# Substitutions in a nanobody against a GNAT family N-acetyltransferase

The target is a GNAT family N-acetyltransferase from Actinomycetes.

Target sequence: MDSTAATVTDNPDKRRFELTADGRLAGFAEYRLDADTITFIHTEVDQAFSGRGLGSVLARGALDDARRRGLRVVTECPFIRGWIAKHPDYSDLVSGSAPEPAAGSADSADPDPASGR

Starting nanobody, numbered sequentially along the chain: QVQLAESGGGLVQPGGSLRLSCSASGGISSLNYMGWYRQAPGKQRELVASITMRGKPYTNYADSVKGRFTISRDNVEKRVYLEMNNLKPEDTAVYYCNAEVSFIDYWGQGTQVTVSS

Folding the sequences together gives this model.
């Protein structure tokens, strides 16, 4: 029931993935496309929808679409970058980088995307 | 309360130029995008050009207008411009200003552009 009320779709007119919840726009992840690379620029979730885990729904939907399209991912957006760090099964999408230290300094829970930028 | 004021439409000969302007006013708390869509009789509304209003500007153009039309913005005045050059009869349509404020799309009343001998 809940997952059918929240959907992620691509809006190429605005170059962003859009999160729809409760029948209205609840958030988006802006991107730039260059050949085979998608760069996530900025992510936002409406404060009215904060605290519902919708930022993760948005990140997963956007990254699943990028994987389906065979795109490499670059993250300028801190939310998407942090989300990938906590979901290592998505790390294969990220354009090559030096191995990172293990996430041994994990701290507080993920910040609410509506309050994070 | 959000109001969009469009101007600059009219009748022009093929090869001519027009400049459209649109300003957003009212309770503008968060302006994410502005842009221009157009609709010719019997056709669906289509993107012409859009621009992000937050941070670094990212633009998007319909293929049919690339190289001929240029969108630009004034973030302070919450205004967008569309410079339309080398106009063709196919560009004849009602042009609508679009703005996204606080996750809601607002639309202008439309301004007619007619390209005719």
């Amino acid at each position: 029931m809940d997952s059918t009320a929240a959907t992620v779709t691509d809006n190429p007119d605005k170059r962003r993935f859009e999160l729809t919840a409760d029948g209205r726009l609840a958030g988006f992840a802006e991107y730039r496309l260059d050949a085979d690379t998608i760069t996530f620029i900025h992510t936002e979730v409406d404060q009215a929808f904060s605290g519902r885990g919708l930022g993760s729904v948005l990140a997963r939907g956007a990254l699943d679409d990028a994987r389906r399209r065979g795109l490499r991912v670059v993250t300028e957006c801190p939310f998407i970058r942090g989300w990938i760090a906590k979901h290592p099964d998505y790390s294969d999408l990220v354009s090559g980088s030096a191995p990172e230290p293990a996430a041994g300094s994990a701290d507080s829970a993920d910040p609410d995307p509506a309050s994070g930028r | 309360q959000v109001q969009l004021a469009e101007s600059g439409g009219g009748l022009v000969q093929p090869g001519g130029s027009l400049r459209l302007s649109c300003s957003a006013s009212g309770g503008i708390s968060s302006l994410n995008y502005m842009g221009w869509y157009r609709q010719a009789p019997g056709k669906q509304r289509e993107l012409v050009a859009s621009i992000t209003m937050r941070g670094k500007p990212y633009t998007n153009y319909a293929d049919s207008v690339k190289g001929r039309f240029t969108i630009s913005r004034d973030n302070v005045e919450k205004r967008v411009y569309l410079e339309m050059n080398n106009l063709k009869p196919e560009d004849t349509a009602v042009y609508y200003c679009n703005a996204e404020v606080s996750f809601i799309d607002y639309w202008g009343q439309g301004t007619q552009v007619t390209v005719s001998s």

All structures and binding changes here are a model's predictions, not observations.

## CDR2 and CDR3 against the target's strands and loops

Trial 1 makes R54W+F103Q. The binder's R54 grazes target E30 and H42, while its F103 lies against target L25 through F28, E44 and D46. Does the pair give better predicted affinity than the starting design, our first template? No, far poorer. The model cannot place the variant reliably. Losing a broadly contacting aromatic ring is a plausible cause, though the two substitutions cannot be separated.

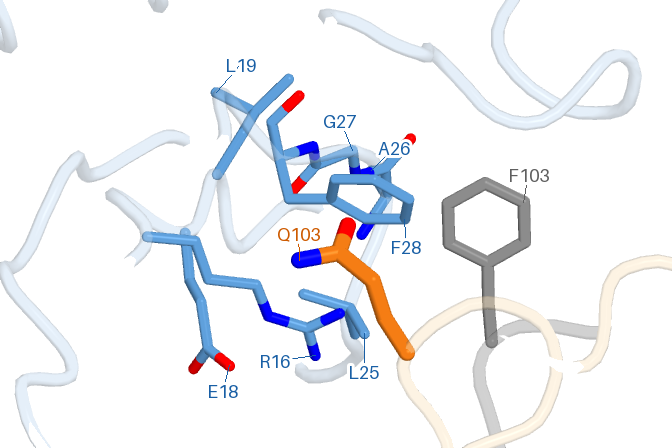
F103Q near target L25 through F28, with the variant laid onto the earlier pose; old side chains are gray, new ones orange and target residues blue. Throughout, dashed lines are the polar contacts of just the one model drawn; the discussion ignores those that don't recur across predictions.

Trial 2 makes T59I+D105N. The backbone of binder T59 hydrogen-bonds to target R15, and binder D105 forms a salt bridge with target K14. Is it correct that this variant outperforms the template in predicted binding? Incorrect; it underperforms. I59 has no lasting contact, and N105 keeps only a hydrogen bond to K14. Either loss could be responsible.

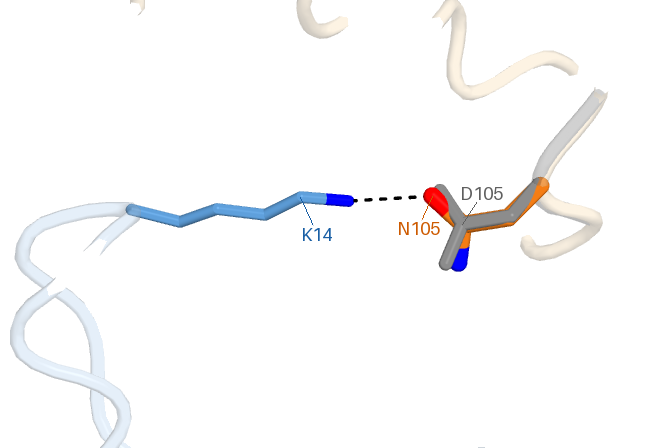
D105N beside target K14, with the old binder laid onto the new pose.

Trial 3 makes T52S, where the binder's threonine brushes target E30. Does it make the binder bind better? No, it is predicted to bind worse. Serine lacks threonine's methyl group and loses the contact, although so light a touch is a thin explanation.

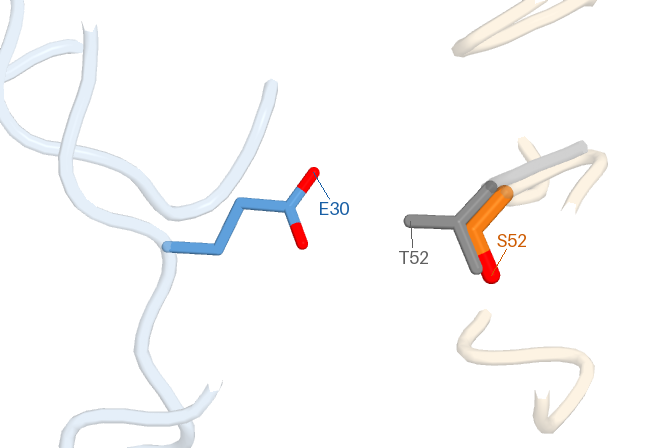
T52S beside target E30.

Trial 4 makes R54N, replacing the arginine at the edge of target E30 and H42. Does it compromise recognition? No, predicted recognition is about the same, and the template stays. N54 just reaches target E44, which suggests that the arginine contributes little in this pose.

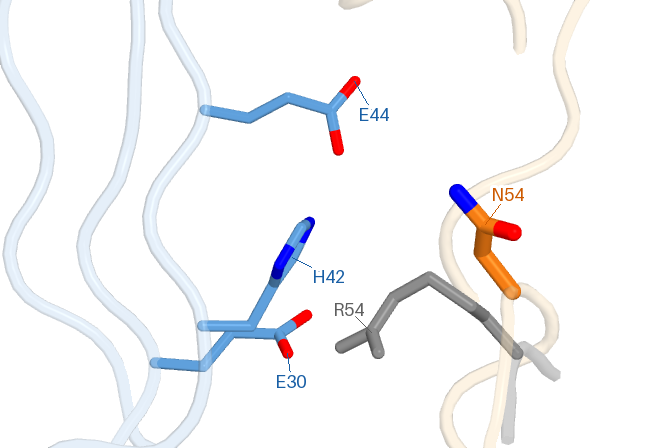
R54N among target E30, H42 and E44.

Trial 5 makes S50Y, at a binder serine that hydrogen-bonds to the backbone of target D13. What is the predicted consequence for engagement? Probably weaker engagement. Y50 rests against target D13 and K14 and bonds to the K14 backbone instead. The ring may be too bulky beside this loop, despite its added contacts.

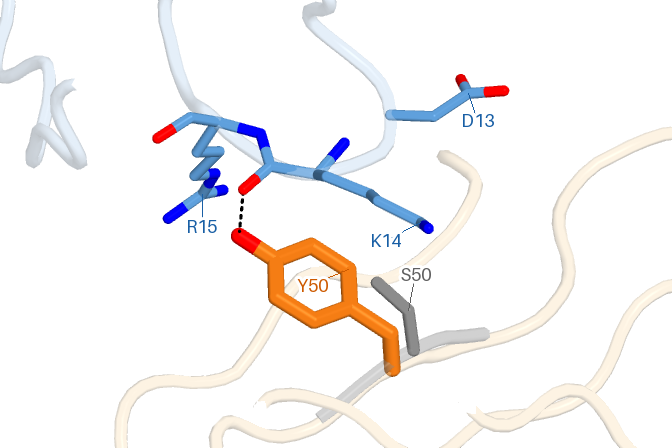
S50Y next to target D13, K14 and R15.

Trial 6 makes E100I+F103W in CDR3. Binder E100 forms salt bridges with target K14 and R16 but sits near the like-charged E18, and binder F103 covers the target strand from L25 to F28. Would the pair help or hurt the modelled interaction? Hurt, badly. No dependable binding pose emerges. Tryptophan may overfill the phenylalanine's site, or the branched isoleucine may fit poorly.

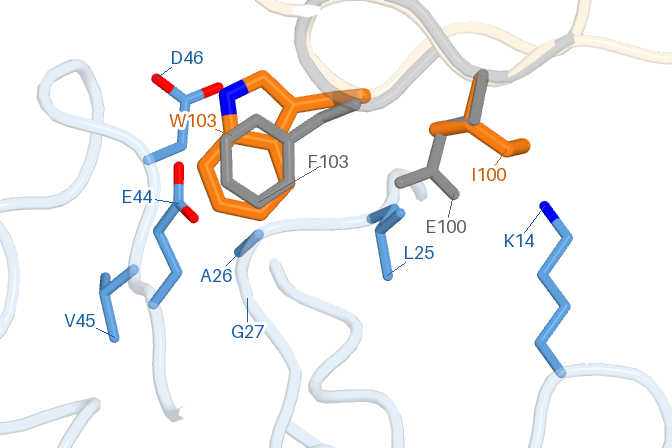
F103W and E100I near target K14, L25 to G27 and E44 to D46, with the variant laid onto the earlier pose.

Trial 7 makes I104G, at a CDR3 residue with no persistent target contact. Does it give better predicted affinity than the template? No, far poorer. The complex becomes uncertain, which lost contacts cannot explain. Glycine may loosen the loop that presents the binder's F103 and D105.

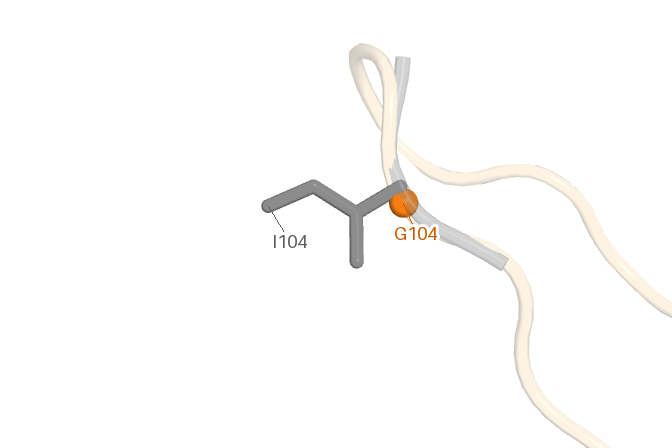
I104G, with no target residue close enough to be drawn.

Trial 8 makes R54Y, again at the arginine skimming target E30 and H42. Is it correct that this variant outperforms the template in predicted binding? Incorrect; it underperforms. Y54 hydrogen-bonds to E30 and leans on H42, and binder Y37 gains contact with target D13. These gains leave the decline unexplained: more contacts need not mean a better design.

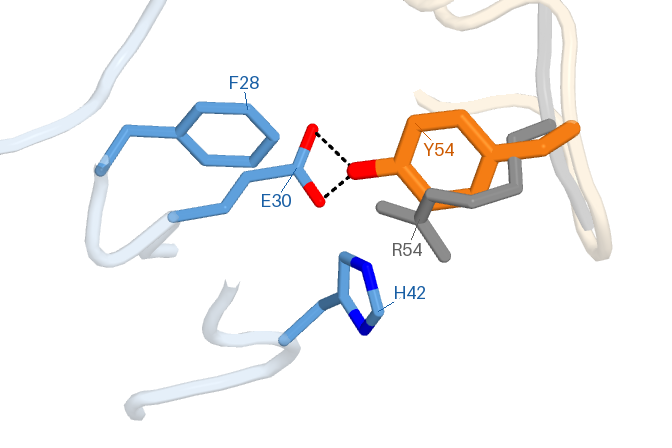
R54Y with target F28, E30 and H42.

Trial 9 makes R54T+E100Y, replacing that lightly engaged arginine and the binder glutamate paired with target K14 and R16. Does the binder bind better? No, it is predicted to bind far worse. The model finds no trustworthy arrangement. Since asparagine is tolerated at 54, suspicion leans toward the large ring at 100, but neither substitution is tested alone.

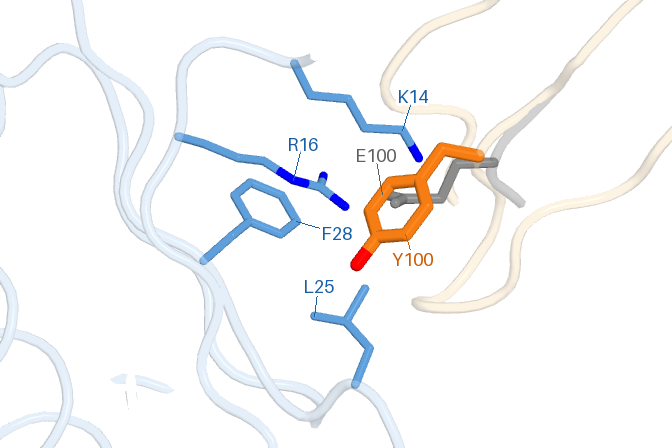
E100Y near target K14, R16, L25 and F28, with the variant laid onto the earlier pose.

## The three CDRs around target K14, F28 and I41

Trial 10 makes Y33E in CDR1, where the binder's tyrosine rests on target K14. Does it compromise recognition? Yes, predicted recognition is severely compromised. The binder has no well-defined placement. Glutamate might seem a good partner for K14, but it removes the ring and puts negative charge near target E30, a possible source of repulsion.

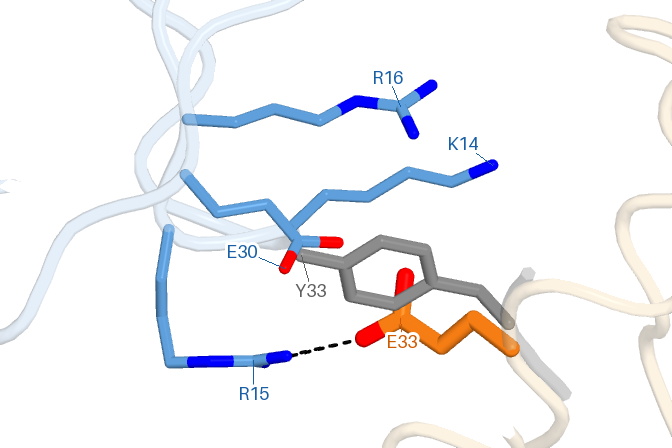
Y33E near target K14, R15, R16 and E30.

Trial 11 makes Y58H+F103Q. Binder Y58 sits against target I41, and binder F103 against the L25 to F28 strand. What is the predicted consequence for engagement? Probably much weaker engagement. Again the pose is unresolved. Both variants containing F103Q fare this way, which points toward a need for nonpolar surface at 103 without clearing Y58H.

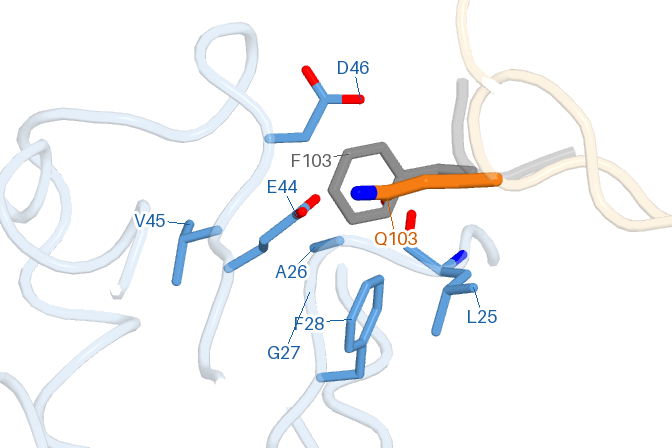
F103Q beside target L25 through F28 and E44 through D46.

Trial 12 makes T52S+E100L. Binder T52 brushes target E30, and binder E100 pairs with target K14 and R16, close to E18. Would this help or hurt the modelled interaction? Help, and the variant becomes the template. The pose shifts: L100 settles against target F28, and S52 grazes target H42. Binder Y33 leaves K14 for F28 and a hydrogen bond to R16, while binder N32 gains a hydrogen bond to target E44. Binder N60 gives up its bonds to the backbone of target P12 and D13.

Because T52S alone is unfavorable, E100L probably drives the gain, though the two may cooperate. Nonpolar contact with F28 seems to repay the lost salt bridges. Shape may matter too, since the variants with isoleucine or tyrosine here fare poorly, albeit with other substitutions.

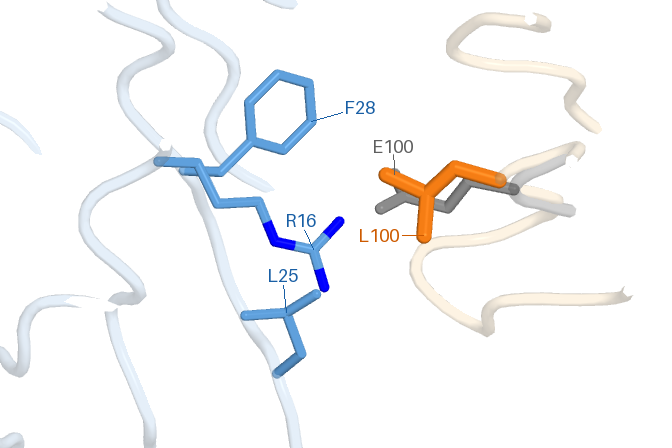
E100L near target R16, L25 and F28, with the old binder laid onto the new pose.

Trial 13 makes G55D in CDR2, where the glycine has no stable target contact. Does it give better predicted affinity than the template? Yes, better affinity, and D55 is carried forward. The aspartate has no stable contact either, so the interface offers no explanation. An effect on the loop's shape is possible.

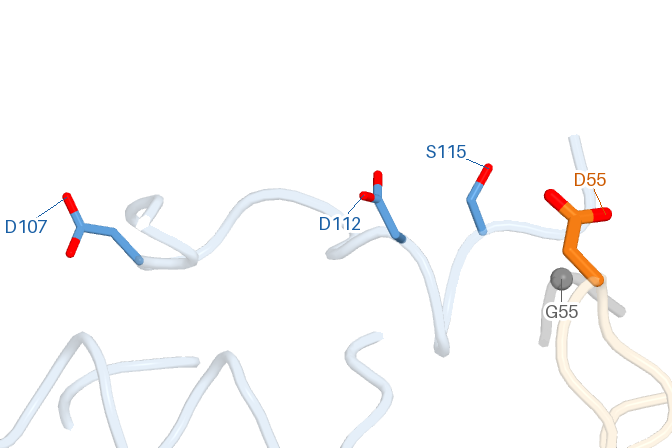
G55D with target D107, D112 and S115.

## CDR1 and its partners along the target's strands

Trial 14 makes L31I+Y33P. Binder L31 has no regular target contact, while binder Y33 now hydrogen-bonds to target R16 and lies on F28. Is it correct that this variant outperforms the template in predicted binding? Incorrect; it underperforms by a wide margin. Neither new residue holds onto the target. The pose shifts, and binder N32 loses target F28 and E44, a loss that new bonds from binder N32 and R54 to target E30 apparently cannot offset. Proline may distort CDR1, though L31I could contribute.

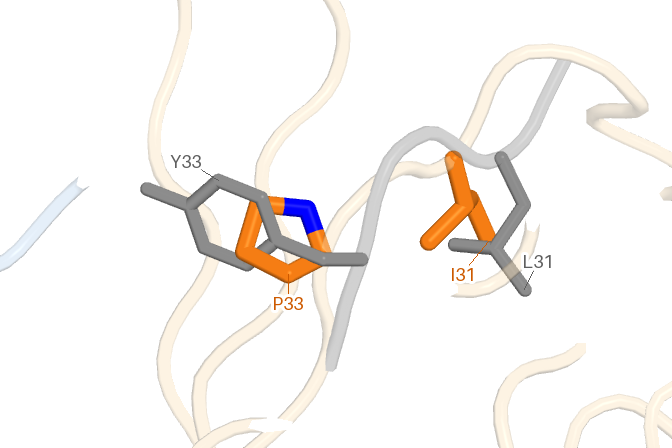
Y33P and L31I, with the old binder laid onto the new pose and no target residue close enough to be drawn.

Trial 15 makes Y33T+Y58I. Binder Y33 engages target R16 and F28, and binder Y58 covers target I41 and H42. Does the binder bind better? No, it is predicted to bind far worse. I58 keeps the tyrosine's partners, but T33 only skims target F28 and E30. Binder S50 loses a hydrogen bond to E30, although binder D63 gains a salt bridge with target R15. The short side chain at 33 is the likelier, though unproven, cause.

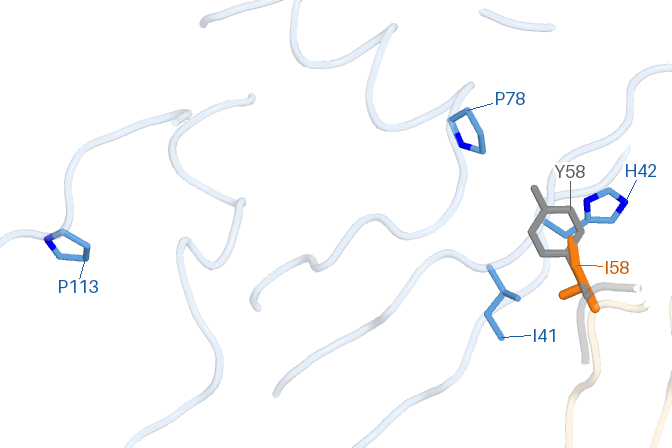
Y58I with target I41, H42, P78 and P113.

Trial 16 makes L31I+R54N. Binder L31 makes no consistent contact, and in this template binder R54 lies against target E44 and P113, forming a salt bridge with E44. Does the pair compromise recognition? Yes, predicted recognition is severely compromised. I31 gains nothing, and N54 only grazes target H42 and E44. R54N is neutral in trial 4, but here it removes a salt bridge, so its cost may depend on the pose. L31I may also share the blame.

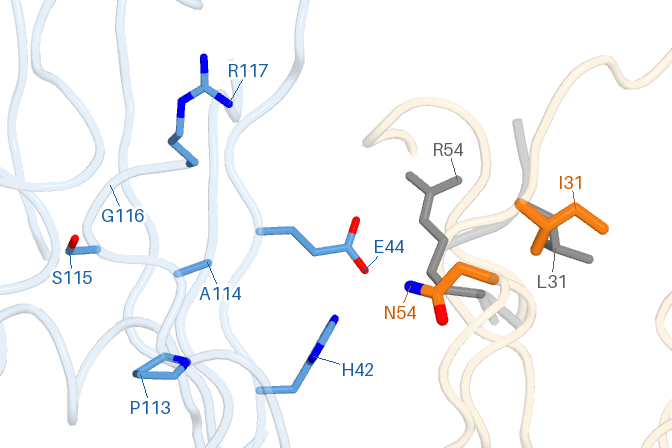
R54N and L31I, with target H42, E44 and P113 through R117.

Trial 17 makes Y33P+D105E. Binder Y33 contacts target R16 and F28, and binder D105 now forms salt bridges with target K14 and R16. What is the predicted consequence for engagement? Probably much weaker engagement. The pose shifts, leaving P33 just within reach of K14 and E105 paired with K14 alone. Binder N32 again loses its seat on target F28 and E44, as in trial 14, which suggests that proline disrupts CDR1. The longer acid may add to the cost.

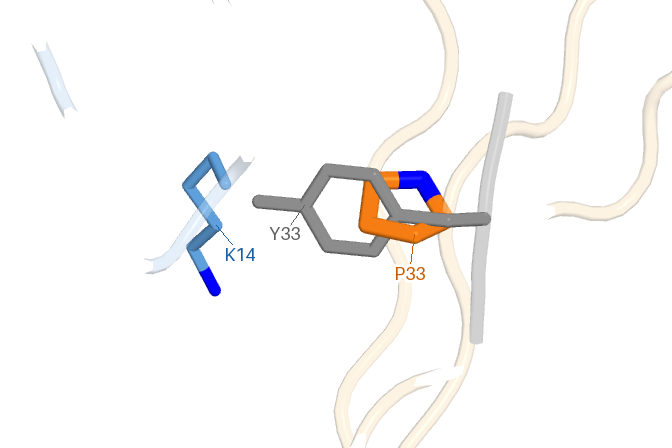
Y33P near target K14, with the old binder laid onto the new pose.

Trial 18 makes Y33R+Y58M, replacing the binder tyrosines that meet target R16 and F28, and target I41 and H42, respectively. Would this help or hurt the modelled interaction? Help, and both substitutions are kept. R33 lies along target E30 and forms a salt bridge with it, while binder S50 loses its bond to that residue. M58 retains I41, binder R54 gains target H42, and the backbone of binder T59 bonds to target R32. A long cation plausibly suits E30 better than glutamate, threonine or proline does, but the credit cannot be divided between the two substitutions.

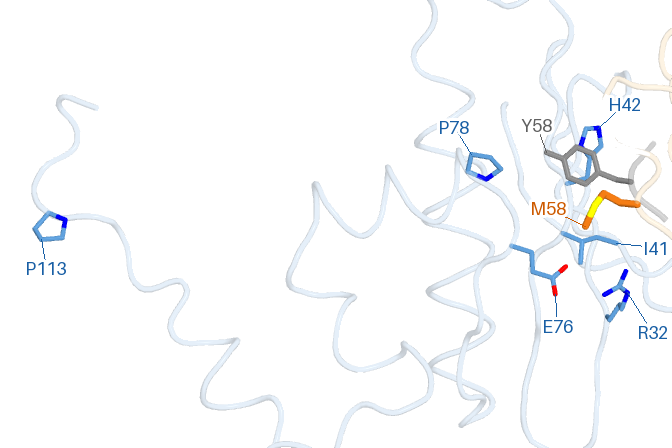
Y58M with target R32, I41, H42, E76, P78 and P113.

## What the target wants from a binder

The best design carries Y33R+T52S+G55D+Y58M+E100L. It is predicted to bind far better than the start, with a confidently modelled interface.

Final sequence: QVQLAESGGGLVQPGGSLRLSCSASGGISSLNRMGWYRQAPGKQRELVASISMRDKPMTNYADSVKGRFTISRDNVEKRVYLEMNNLKPEDTAVYYCNALVSFIDYWGQGTQVTVSS

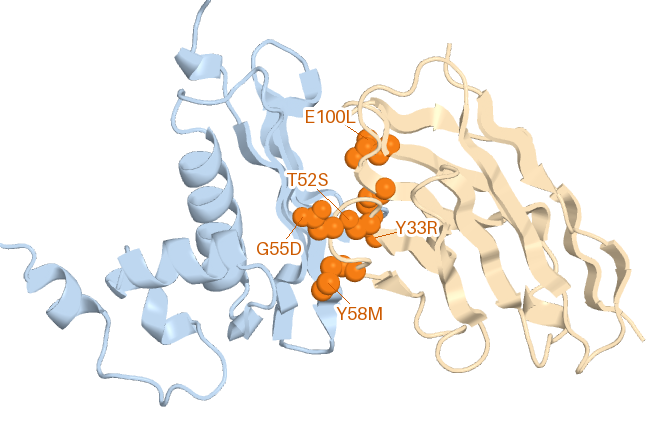
The final complex, with the target pale blue, the binder pale orange and side chains that differ from the start as orange spheres.

The predictions favor nonpolar cover for the target's L25 to F28 strand, supplied by binder F103 and L100, with binder N32 spanning target F28 and E44. A nonpolar side chain such as the binder's M58 covers target I41. Around these contacts they favor complementary charges: binder R33 at target E30, binder R54 at target E44, and binder D105 at target K14 and R16. The framework contributes too, with binder Y37 on target K14, L47 and N60 on target R15, and K66 paired with target D34. Binder I104 and D55 are favored despite having no steady contacts.

The predictions argue against glutamate at binder position 33, tyrosine at 50 or 54, and glycine at 104. With less certainty, because these come in pairs, they also disfavor proline or threonine at 33, isoleucine at 31, isoleucine or tyrosine at 100, and replacing F103 or D105.